The starting design is a 91-residue minibinder against bacterial ketosteroid isomerase.

Starting design: MKEKEIEKIKKEMEKVFLKIVKEFLKEKGKENYKVEIRFYENEYGDIMAAIAFFKNEFFDKALYVGNLKDFIKNKEKSIKRFKKNLERVFR

Target: MARTAAELAFERHVAAIHSGNREAFLSNFAEDAIVEDPVGPSPLDPSGQGHHGRTAIAAFWDKVIGPGAVRFEIDRAYACGNEIANVGTIYNELPDTVGEIAAHGVFVYRVNLEGKLVSLKAYWDYETTMSGG

Computed backbone of the complex, before any changes:
């Protein structure tokens, strides 16, 4: 089964997070990549402009991913061109949260010609997720 | 490290870690998962290994095995770390 560059980049992204490997996580992104997680204004991104570049993405890792216990459960994925849209749930347990939160949503990744992530858009509803839904 | 030596280590890692995964999936009643091992070179020149898990032809999870250098240096540590992560992501 042949895999697209976007599929392989998503695999590496998930592997880095599941293994707690910050360096691998960052190296999977292009230098000018943008992470929107969740997309739009939220307590994680008050401006809703996203996390621009590896420095901002590293800060996001240090706040949300590294301190937590993130795991992905993907139900279905659609690879189209240089993008992949994943339907599923991202679970996380942070020191400041009560139990494991479950972000049900759609997670869209886009790669450049070198196979590095240039865009991550995670569509999930912050209020619903943080209230136990 | 020479190309032939690298390929030998890749084959050893594949044998070791795929056996671990297959036994784990059987114990958990998840034999419907198919698994593939990936090797790739990161931007620093390190050869990384990861296992991708597929359920019903769809990608579900992935997990780093580690890099070849760490496996050569301490095989038991690499296996222990992988098993710990494997248990966590399939809980």
């Amino acid at each position: 089964m042949a895999r697209t560059a976007a599929e392989l980049a998503f695999e590496r992204h998930v592997a880095a997070i599941h293994s707690g490997n910050r360096e691998a996580f960052l190296s999977n992104f292009a230098e000018d990549a943008i992470v929107e997680d969740p997309v739009g204004p939220s307590p994680l991104d008050p401006s809703g402009q996203g996390h621009h570049g590896r420095t901002a993405i590293a800060a996001f890792w240090d706040k949300v991913i590294g301190p937590g216990a993130v795991r992905f459960e993907i139900d279905r994925a659609y690879a189209c061109g240089n993008e992949i849209a994943n339907v599923g749930t991202i679970y996380n347990e942070l020191p400041d949260t009560v139990g494991e939160i479950a972000a049900h949503g759609v997670f869209v990744y886009r790669v450049n010609l070198e196979g590095k992530l240039v865009s991550l858009k995670a569509y999930w509803d912050y209020e619903t997720t943080m209230s136990g839904g | 490290m020479k190309e032939k030596e690298i390929e030998k280590i890749k084959k050893e890692m594949e044998k070791v870690f795929l056996k671990i995964v297959k036994e784990f999936l059987k114990e958990k009643g998840k034999e419907n998962y198919k698994v593939e091992i990936r090797f790739y070179e990161n931007e620093y020149g390190d050869i990384m290994a990861a296992i991708a898990f597929f359920k019903n032809e769809f990608f579900d999870k992935a997990l780093y095995v580690g890099n070849l250098k760490d496996f050569i240096k301490n095989k038991e540590k690499s296996i222990k770390r992988f098993k710990k992560n494997l248990e966590r992501v399939f809980r």

The binder lays three strands across a target helix. On the third, Phe59, Ala62 and Tyr64 cover the stretch from target Phe10 to Ala24. The binder's Glu43 loop and C-terminal Arg91 add salt bridges.

Nothing here is measured: the structures are computed, and each mutation's effect is inferred from the predicted interface. Residues belong to the binder unless marked as the target's.

## Step 1: Positions 40, 59, 85

Problem: What do Tyr40→Lys, Phe59→Glu and Asn85→Gln do together?

Solution: Predicted affinity is far lower, with no reliable placement of the binder. Phe59 loses the ring that covers target Phe10, Glu11 and Val14. The new charges may also be repelled, Glu59 by target Glu11 and Lys40 by target Arg12.

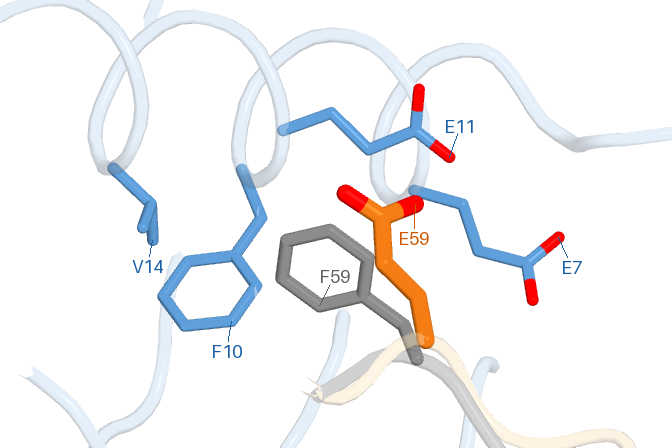
Phe59→Glu overlaid on the earlier pose near target Phe10, Glu11 and Val14, with the old side chain gray, the new orange and the target blue. Throughout, dashed lines are the polar contacts of just the one model drawn; only those that persist from model to model count as bonds in the text.

## Step 2: Positions 52, 54, 88

Problem: How about Ala52→Trp, Phe54→Glu and Arg88→Lys?

Solution: A large predicted loss follows, and the pose becomes uncertain. Tryptophan may crowd target Glu11, where alanine fits, and Phe54's ring no longer meets target Arg3. Lysine may not reproduce arginine's hydrogen bonds to the target backbone at His18 and Val70.

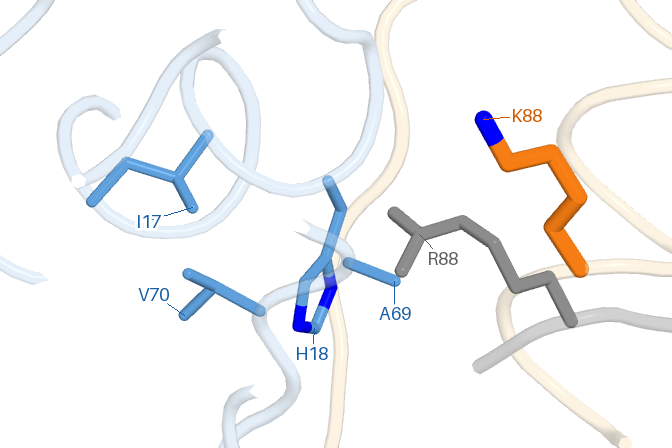
Arg88→Lys beside target His18 and Val70.

## Step 3: Position 60

Problem: What does Asp60→Phe do on the third strand?

Solution: Predicted affinity is about unchanged, so Asp60 stays. Its hydrogen bond to the backbone of target Ile74 disappears, while Phe59 gains packing against that residue, perhaps compensating.

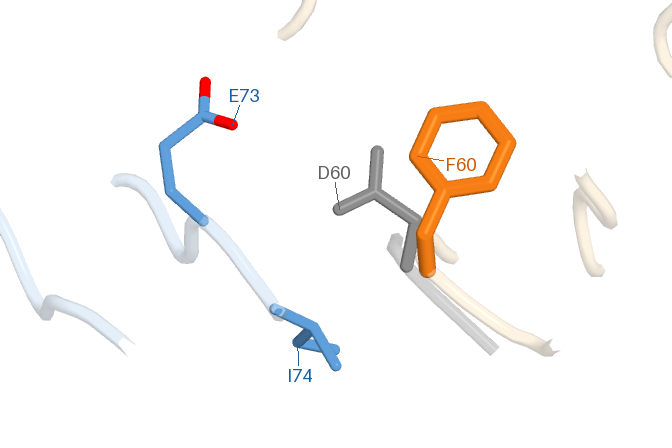
Asp60→Phe beside target Glu73 and Ile74.

## Step 4: Positions 40, 43, 62

Problem: Where do Tyr40→Asp, Glu43→Asp and Ala62→Leu lead?

Solution: The variant is predicted to bind far worse, without a dependable pose. Ala62 nestles against target Glu11, Val14 and Ala15, where leucine probably lacks room. Losing Tyr40's packing against target Arg12 may contribute.

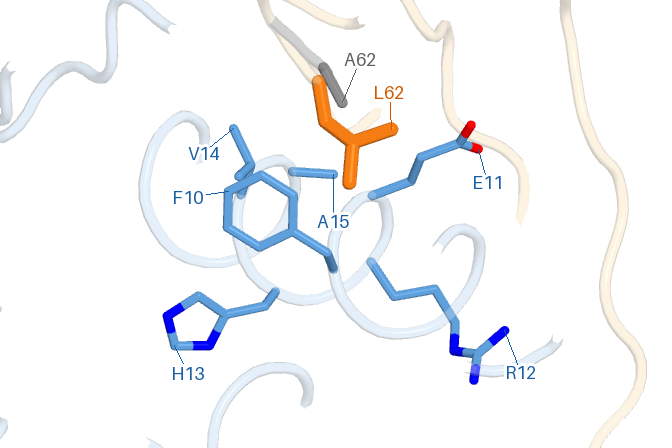
Ala62→Leu overlaid near target Glu11, Val14 and Ala15.

## Step 5: Positions 36, 63, 91

Problem: What follows from Glu36→Gln, Leu63→Lys and Arg91→Phe?

Solution: The predicted loss is large, and no convincing complex forms. Glu36 only grazes the target, so the likelier causes are charging Leu63's contact with target His18 and removing Arg91's salt bridges to target Glu93 and Glu100.

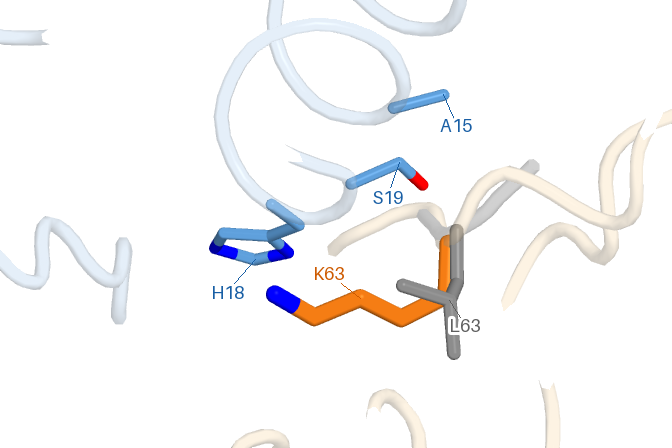
Leu63→Lys overlaid near target His18 and Ser19.

## Step 6: Positions 61, 63, 64

Problem: What if the third strand takes Lys61→Tyr, Leu63→Val and Tyr64→Arg?

Solution: Predicted affinity is much lower, leaving the placement unresolved. Lys61 and Leu63 both lean on target His18, which the shorter valine may miss. Arginine brings a charge to Tyr64's largely nonpolar patch around target Ala15, Ala16 and Ala24.

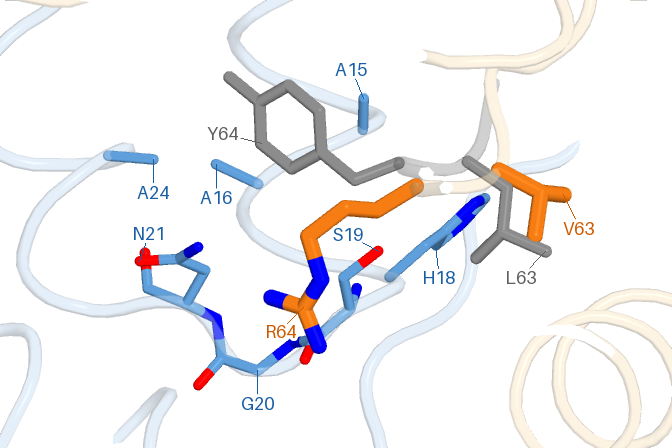
Tyr64→Arg and Leu63→Val overlaid near target Ala15, His18 and Ala24.

## Step 7: Positions 61, 63, 89

Problem: How do Lys61→Glu, Leu63→Met and Val89→Glu fare?

Solution: They bring a large predicted loss and no trustworthy pose. All three original side chains touch target His18, so adding two carboxylates may disrupt the packing around its ring.

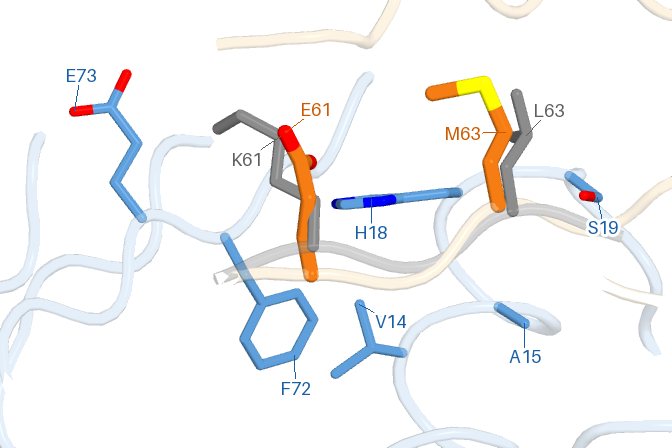
Lys61→Glu and Leu63→Met overlaid near target His18 and Glu73.

## Step 8: Positions 59, 62, 91

Problem: What comes of Phe59→Trp, Ala62→Ile and Arg91→Thr?

Solution: Binding is predicted to be far worse, with the arrangement in doubt. Phe59 and Ala62 share target Glu11 and Val14, and enlarging both may overfill that space. Threonine also cannot keep Arg91's salt bridges.

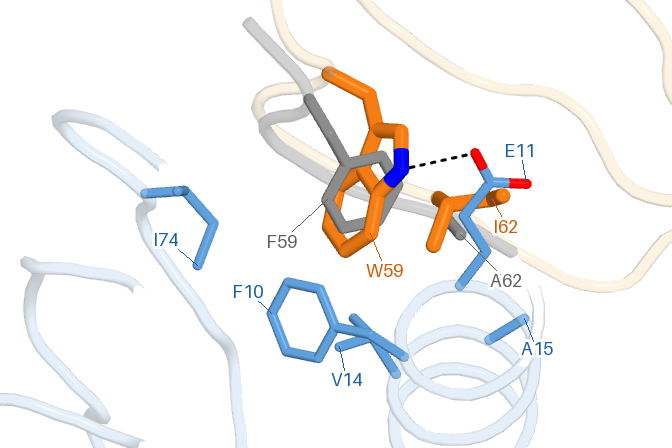
Phe59→Trp and Ala62→Ile beside target Phe10, Glu11 and Val14.

## Step 9: Positions 43, 54, 64

Problem: Which way do Glu43→Lys, Phe54→Met and Tyr64→Gln move the prediction?

Solution: Predicted affinity is far lower, and the binder sits differently. Glu43 pairs with target Arg54 and Lys116, whereas the oppositely charged Lys43 finds target Asp125. Met54 has no lasting contact, and Gln64 leaves the alanine patch.

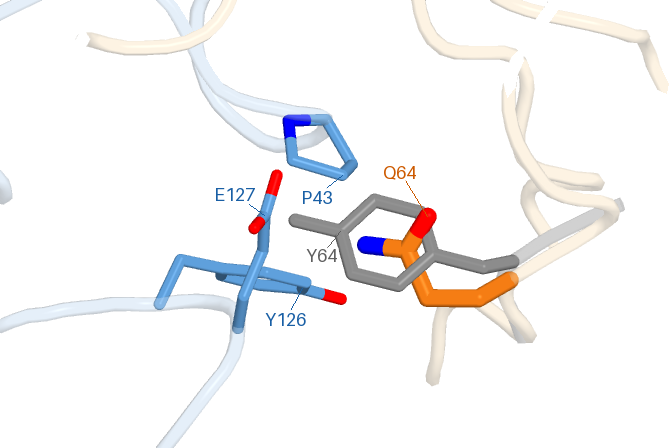
Tyr64→Gln near target Pro43, Tyr126 and Glu127, with the old binder overlaid.

## Step 10: Position 43

Problem: What does the loop mutation Glu43→Pro do alone?

Solution: It causes a large predicted loss. The salt bridges to target Arg54 and Lys116 vanish, as does packing against target Ser27, and the binder shifts. The acid appears to be an anchor, although proline may also distort the loop.

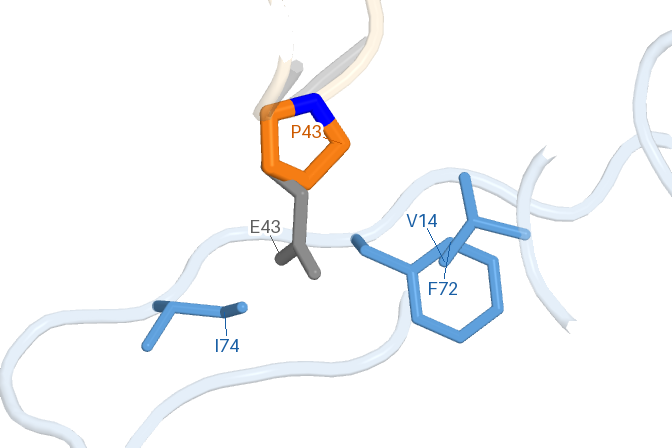
Glu43→Pro with target Val14, Phe72 and Ile74, and the old binder overlaid.

## Step 11: Position 64

Problem: What does Tyr64→Met do alone?

Solution: Predicted affinity is higher, and Met64 enters the working design. Like tyrosine, it touches target Ala15, Ala16, Ser19, Asn21 and Ala24, with a backbone hydrogen bond to that serine. These unchanged contacts do not explain the gain, though a flexible nonpolar chain may fit the patch more closely.

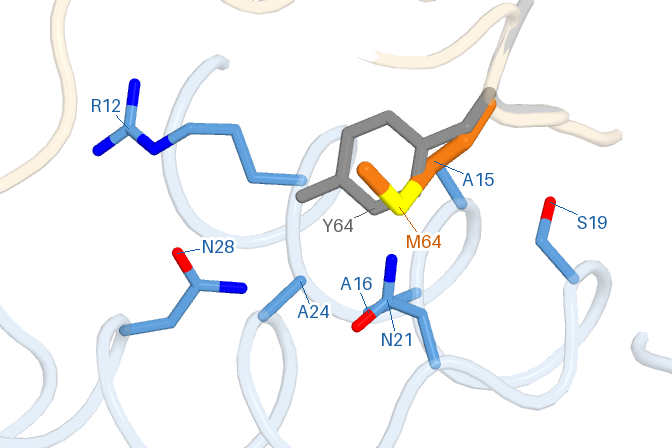
Tyr64→Met beside target Ala15, Ala16, Ser19 and Ala24.

## Step 12: Positions 38, 85, 91

Problem: How does this working design respond to Arg38→Met, Asn85→Tyr and Arg91→Leu?

Solution: It is predicted to bind worse. Met38 touches target Glu11 without arginine's salt bridge, and Leu91 gives up target Glu93 and Glu100. New contacts, including Tyr85 against target Ser19, apparently cannot offset the lost charge pairs.

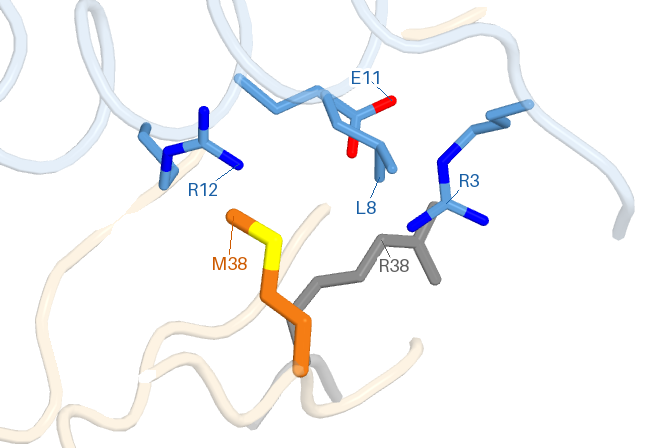
Arg38→Met beside target Arg3, Leu8 and Glu11.

## Step 13: Positions 40, 52, 64

Problem: What about Tyr40→Glu, Ala52→Ile and Met64→Phe?

Solution: The result is a predicted loss. Glu40 gains a salt bridge to target Arg12 and Ile52 meets target Glu11 more fully, while Phe64 loses target Asn21. The contacts offer no clear cause, though a rigid ring may suit position 64 less well.

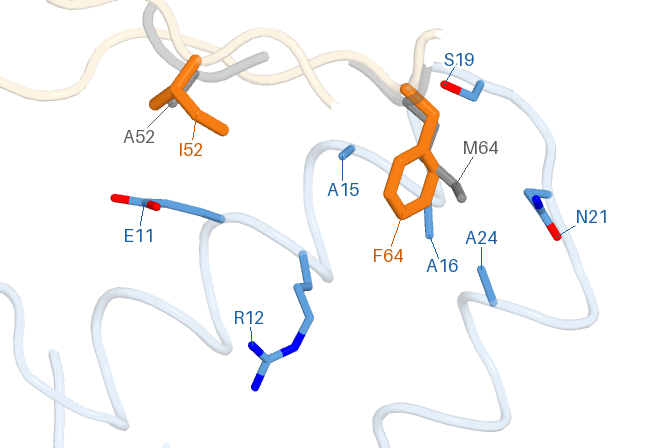
Met64→Phe and Ala52→Ile beside target Glu11, Ala15 and Asn21.

## Step 14: Positions 59, 62, 91

Problem: What happens with Phe59→Arg, Ala62→Pro and Arg91→Gln?

Solution: Predicted affinity is far lower, and no credible pose emerges. Arginine puts a charge by target Phe10 and Val14, and glutamine forfeits Arg91's salt bridges. Proline, lacking an amide hydrogen, may disturb the strand where Ala62's backbone bonds to target His18.

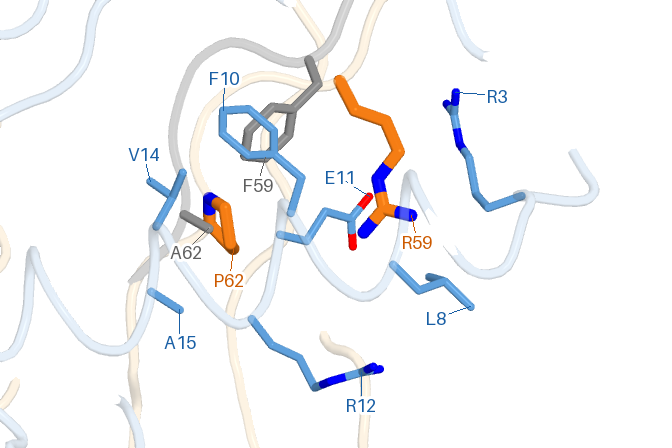
Phe59→Arg and Ala62→Pro overlaid near target Phe10, Val14 and Ala15.

## Step 15: Positions 60, 63, 64

Problem: How do Asp60→Tyr, Leu63→Asp and Met64→Leu compare with the working design?

Solution: They give a large predicted loss. Position 60 makes little contact either way. Asp63 trades packing against target His18 for a hydrogen bond to target Ser19, and Leu64 misses target Ala16 and Ala24. Reduced nonpolar coverage is a plausible cause.

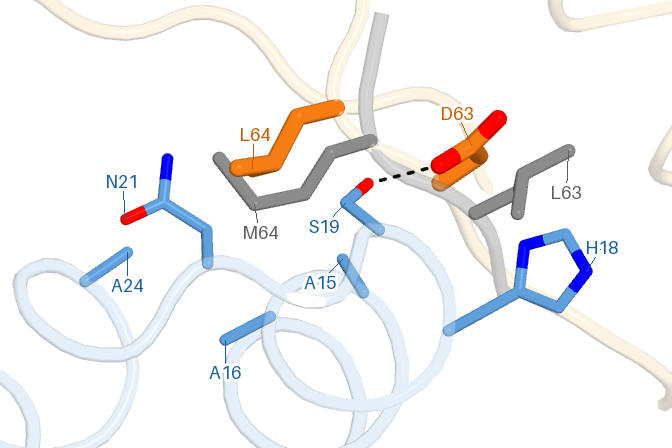
Met64→Leu and Leu63→Asp beside target Ala16, His18, Ser19 and Ala24.

## Step 16: Positions 40, 43, 85

Problem: Where do Tyr40→Phe, Glu43→Asp and Asn85→His take the design?

Solution: Predicted affinity stays roughly level, and none is kept. Phe40 still rests against target Arg12, His85 bonds to the backbone of target Ser19, and Asp43 retains both salt bridges. This suggests that Asp43 is not the main trouble in step 4.

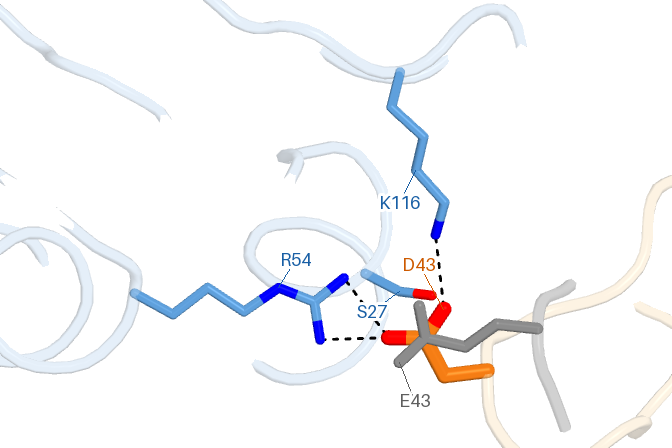
Glu43→Asp beside target Ser27, Arg54 and Lys116.

## Step 17: Position 62

Problem: What is the effect of Ala62→Glu?

Solution: This variant is predicted to bind far worse and cannot be placed reliably. A longer, charged side chain replaces the methyl group facing target Glu11, Val14 and Ala15. Together with the leucine, isoleucine and proline variants, it suggests a site with little spare room.

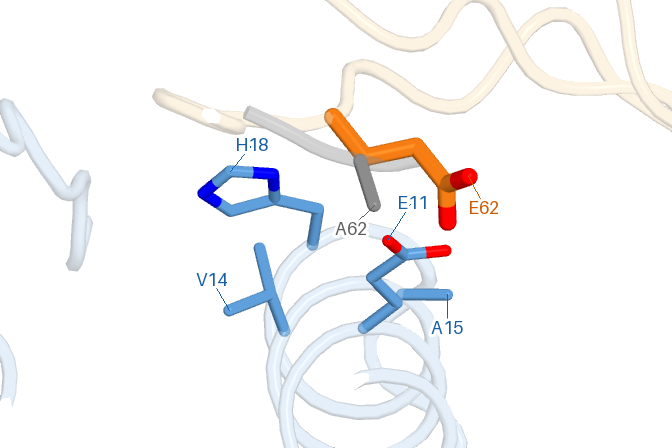
Ala62→Glu beside target Glu11, Val14 and Ala15.

## Step 18: Positions 44, 60, 89

Problem: What do Tyr44→Lys, Asp60→Ser and Val89→Ile produce?

Solution: They produce a predicted gain, and all three join the working design. Lys44 turns tyrosine's packing against target Glu23 into a salt bridge. Where Asp60 only brushes the target strand, Ser60 forms a backbone-to-backbone hydrogen bond with target Ile74. Ile89 keeps valine's contact with target His18. No single mutation can be credited.

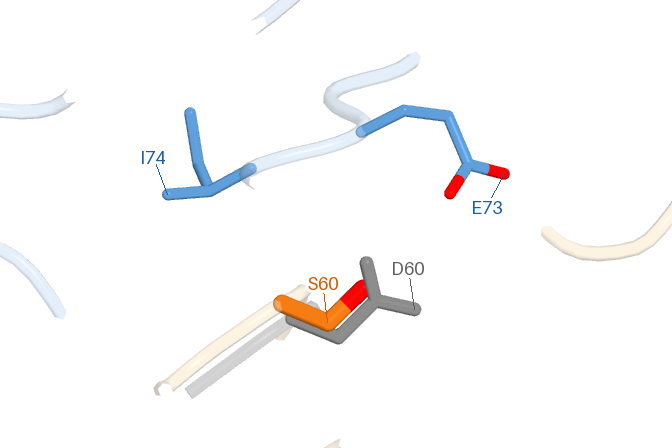
Asp60→Ser beside target Glu73 and Ile74.

## Step 19: Positions 38, 58, 91

Problem: How do Arg38→Gln, Phe58→Tyr and Arg91→Tyr turn out?

Solution: Predicted affinity is much lower. Gln38 replaces the salt bridge to target Glu11 with hydrogen bonding, Tyr58 loses target Ala77, and Tyr91 cannot pair with target Glu100. As in step 12, losing both arginines may be costly.

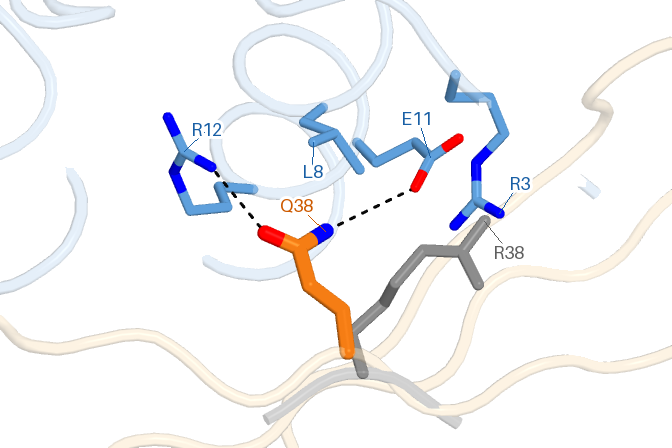
Arg38→Gln beside target Leu8, Glu11 and Arg12.

## The design and its target

The best design comes from step 18. It carries Tyr44→Lys, Asp60→Ser, Tyr64→Met and Val89→Ile, and is predicted to bind far better than the start, with a confidently modelled interface.

Final design: MKEKEIEKIKKEMEKVFLKIVKEFLKEKGKENYKVEIRFYENEKGDIMAAIAFFKNEFFSKALMVGNLKDFIKNKEKSIKRFKKNLERIFR

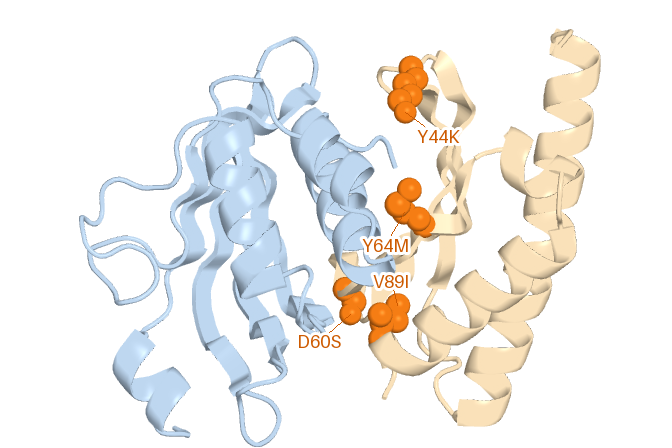
The final complex, with the target pale blue, the binder pale orange and the changed side chains as orange spheres.

The predictions favor a nonpolar third strand along the target helix: phenylalanine at 59 over target Phe10 and Val14, a small alanine at 62, leucine at 63 against target His18, and methionine at 64 on the alanine patch. Arg88 and Ile89 also engage target His18. Position 60 bonds through its backbone and seems more tolerant.

Around this core, they favor complementary charges: an acid at 43 for target Arg54 and Lys116, with Arg38, Lys44 and Arg91 facing target Glu11, Glu23 and Glu100, respectively. The evidence is cleanest at 43, 62 and 64, where single mutations change the outcome. The predictions argue against bulk or charge at 62, charges at 59, 63 or 64, and giving up the surrounding salt bridges.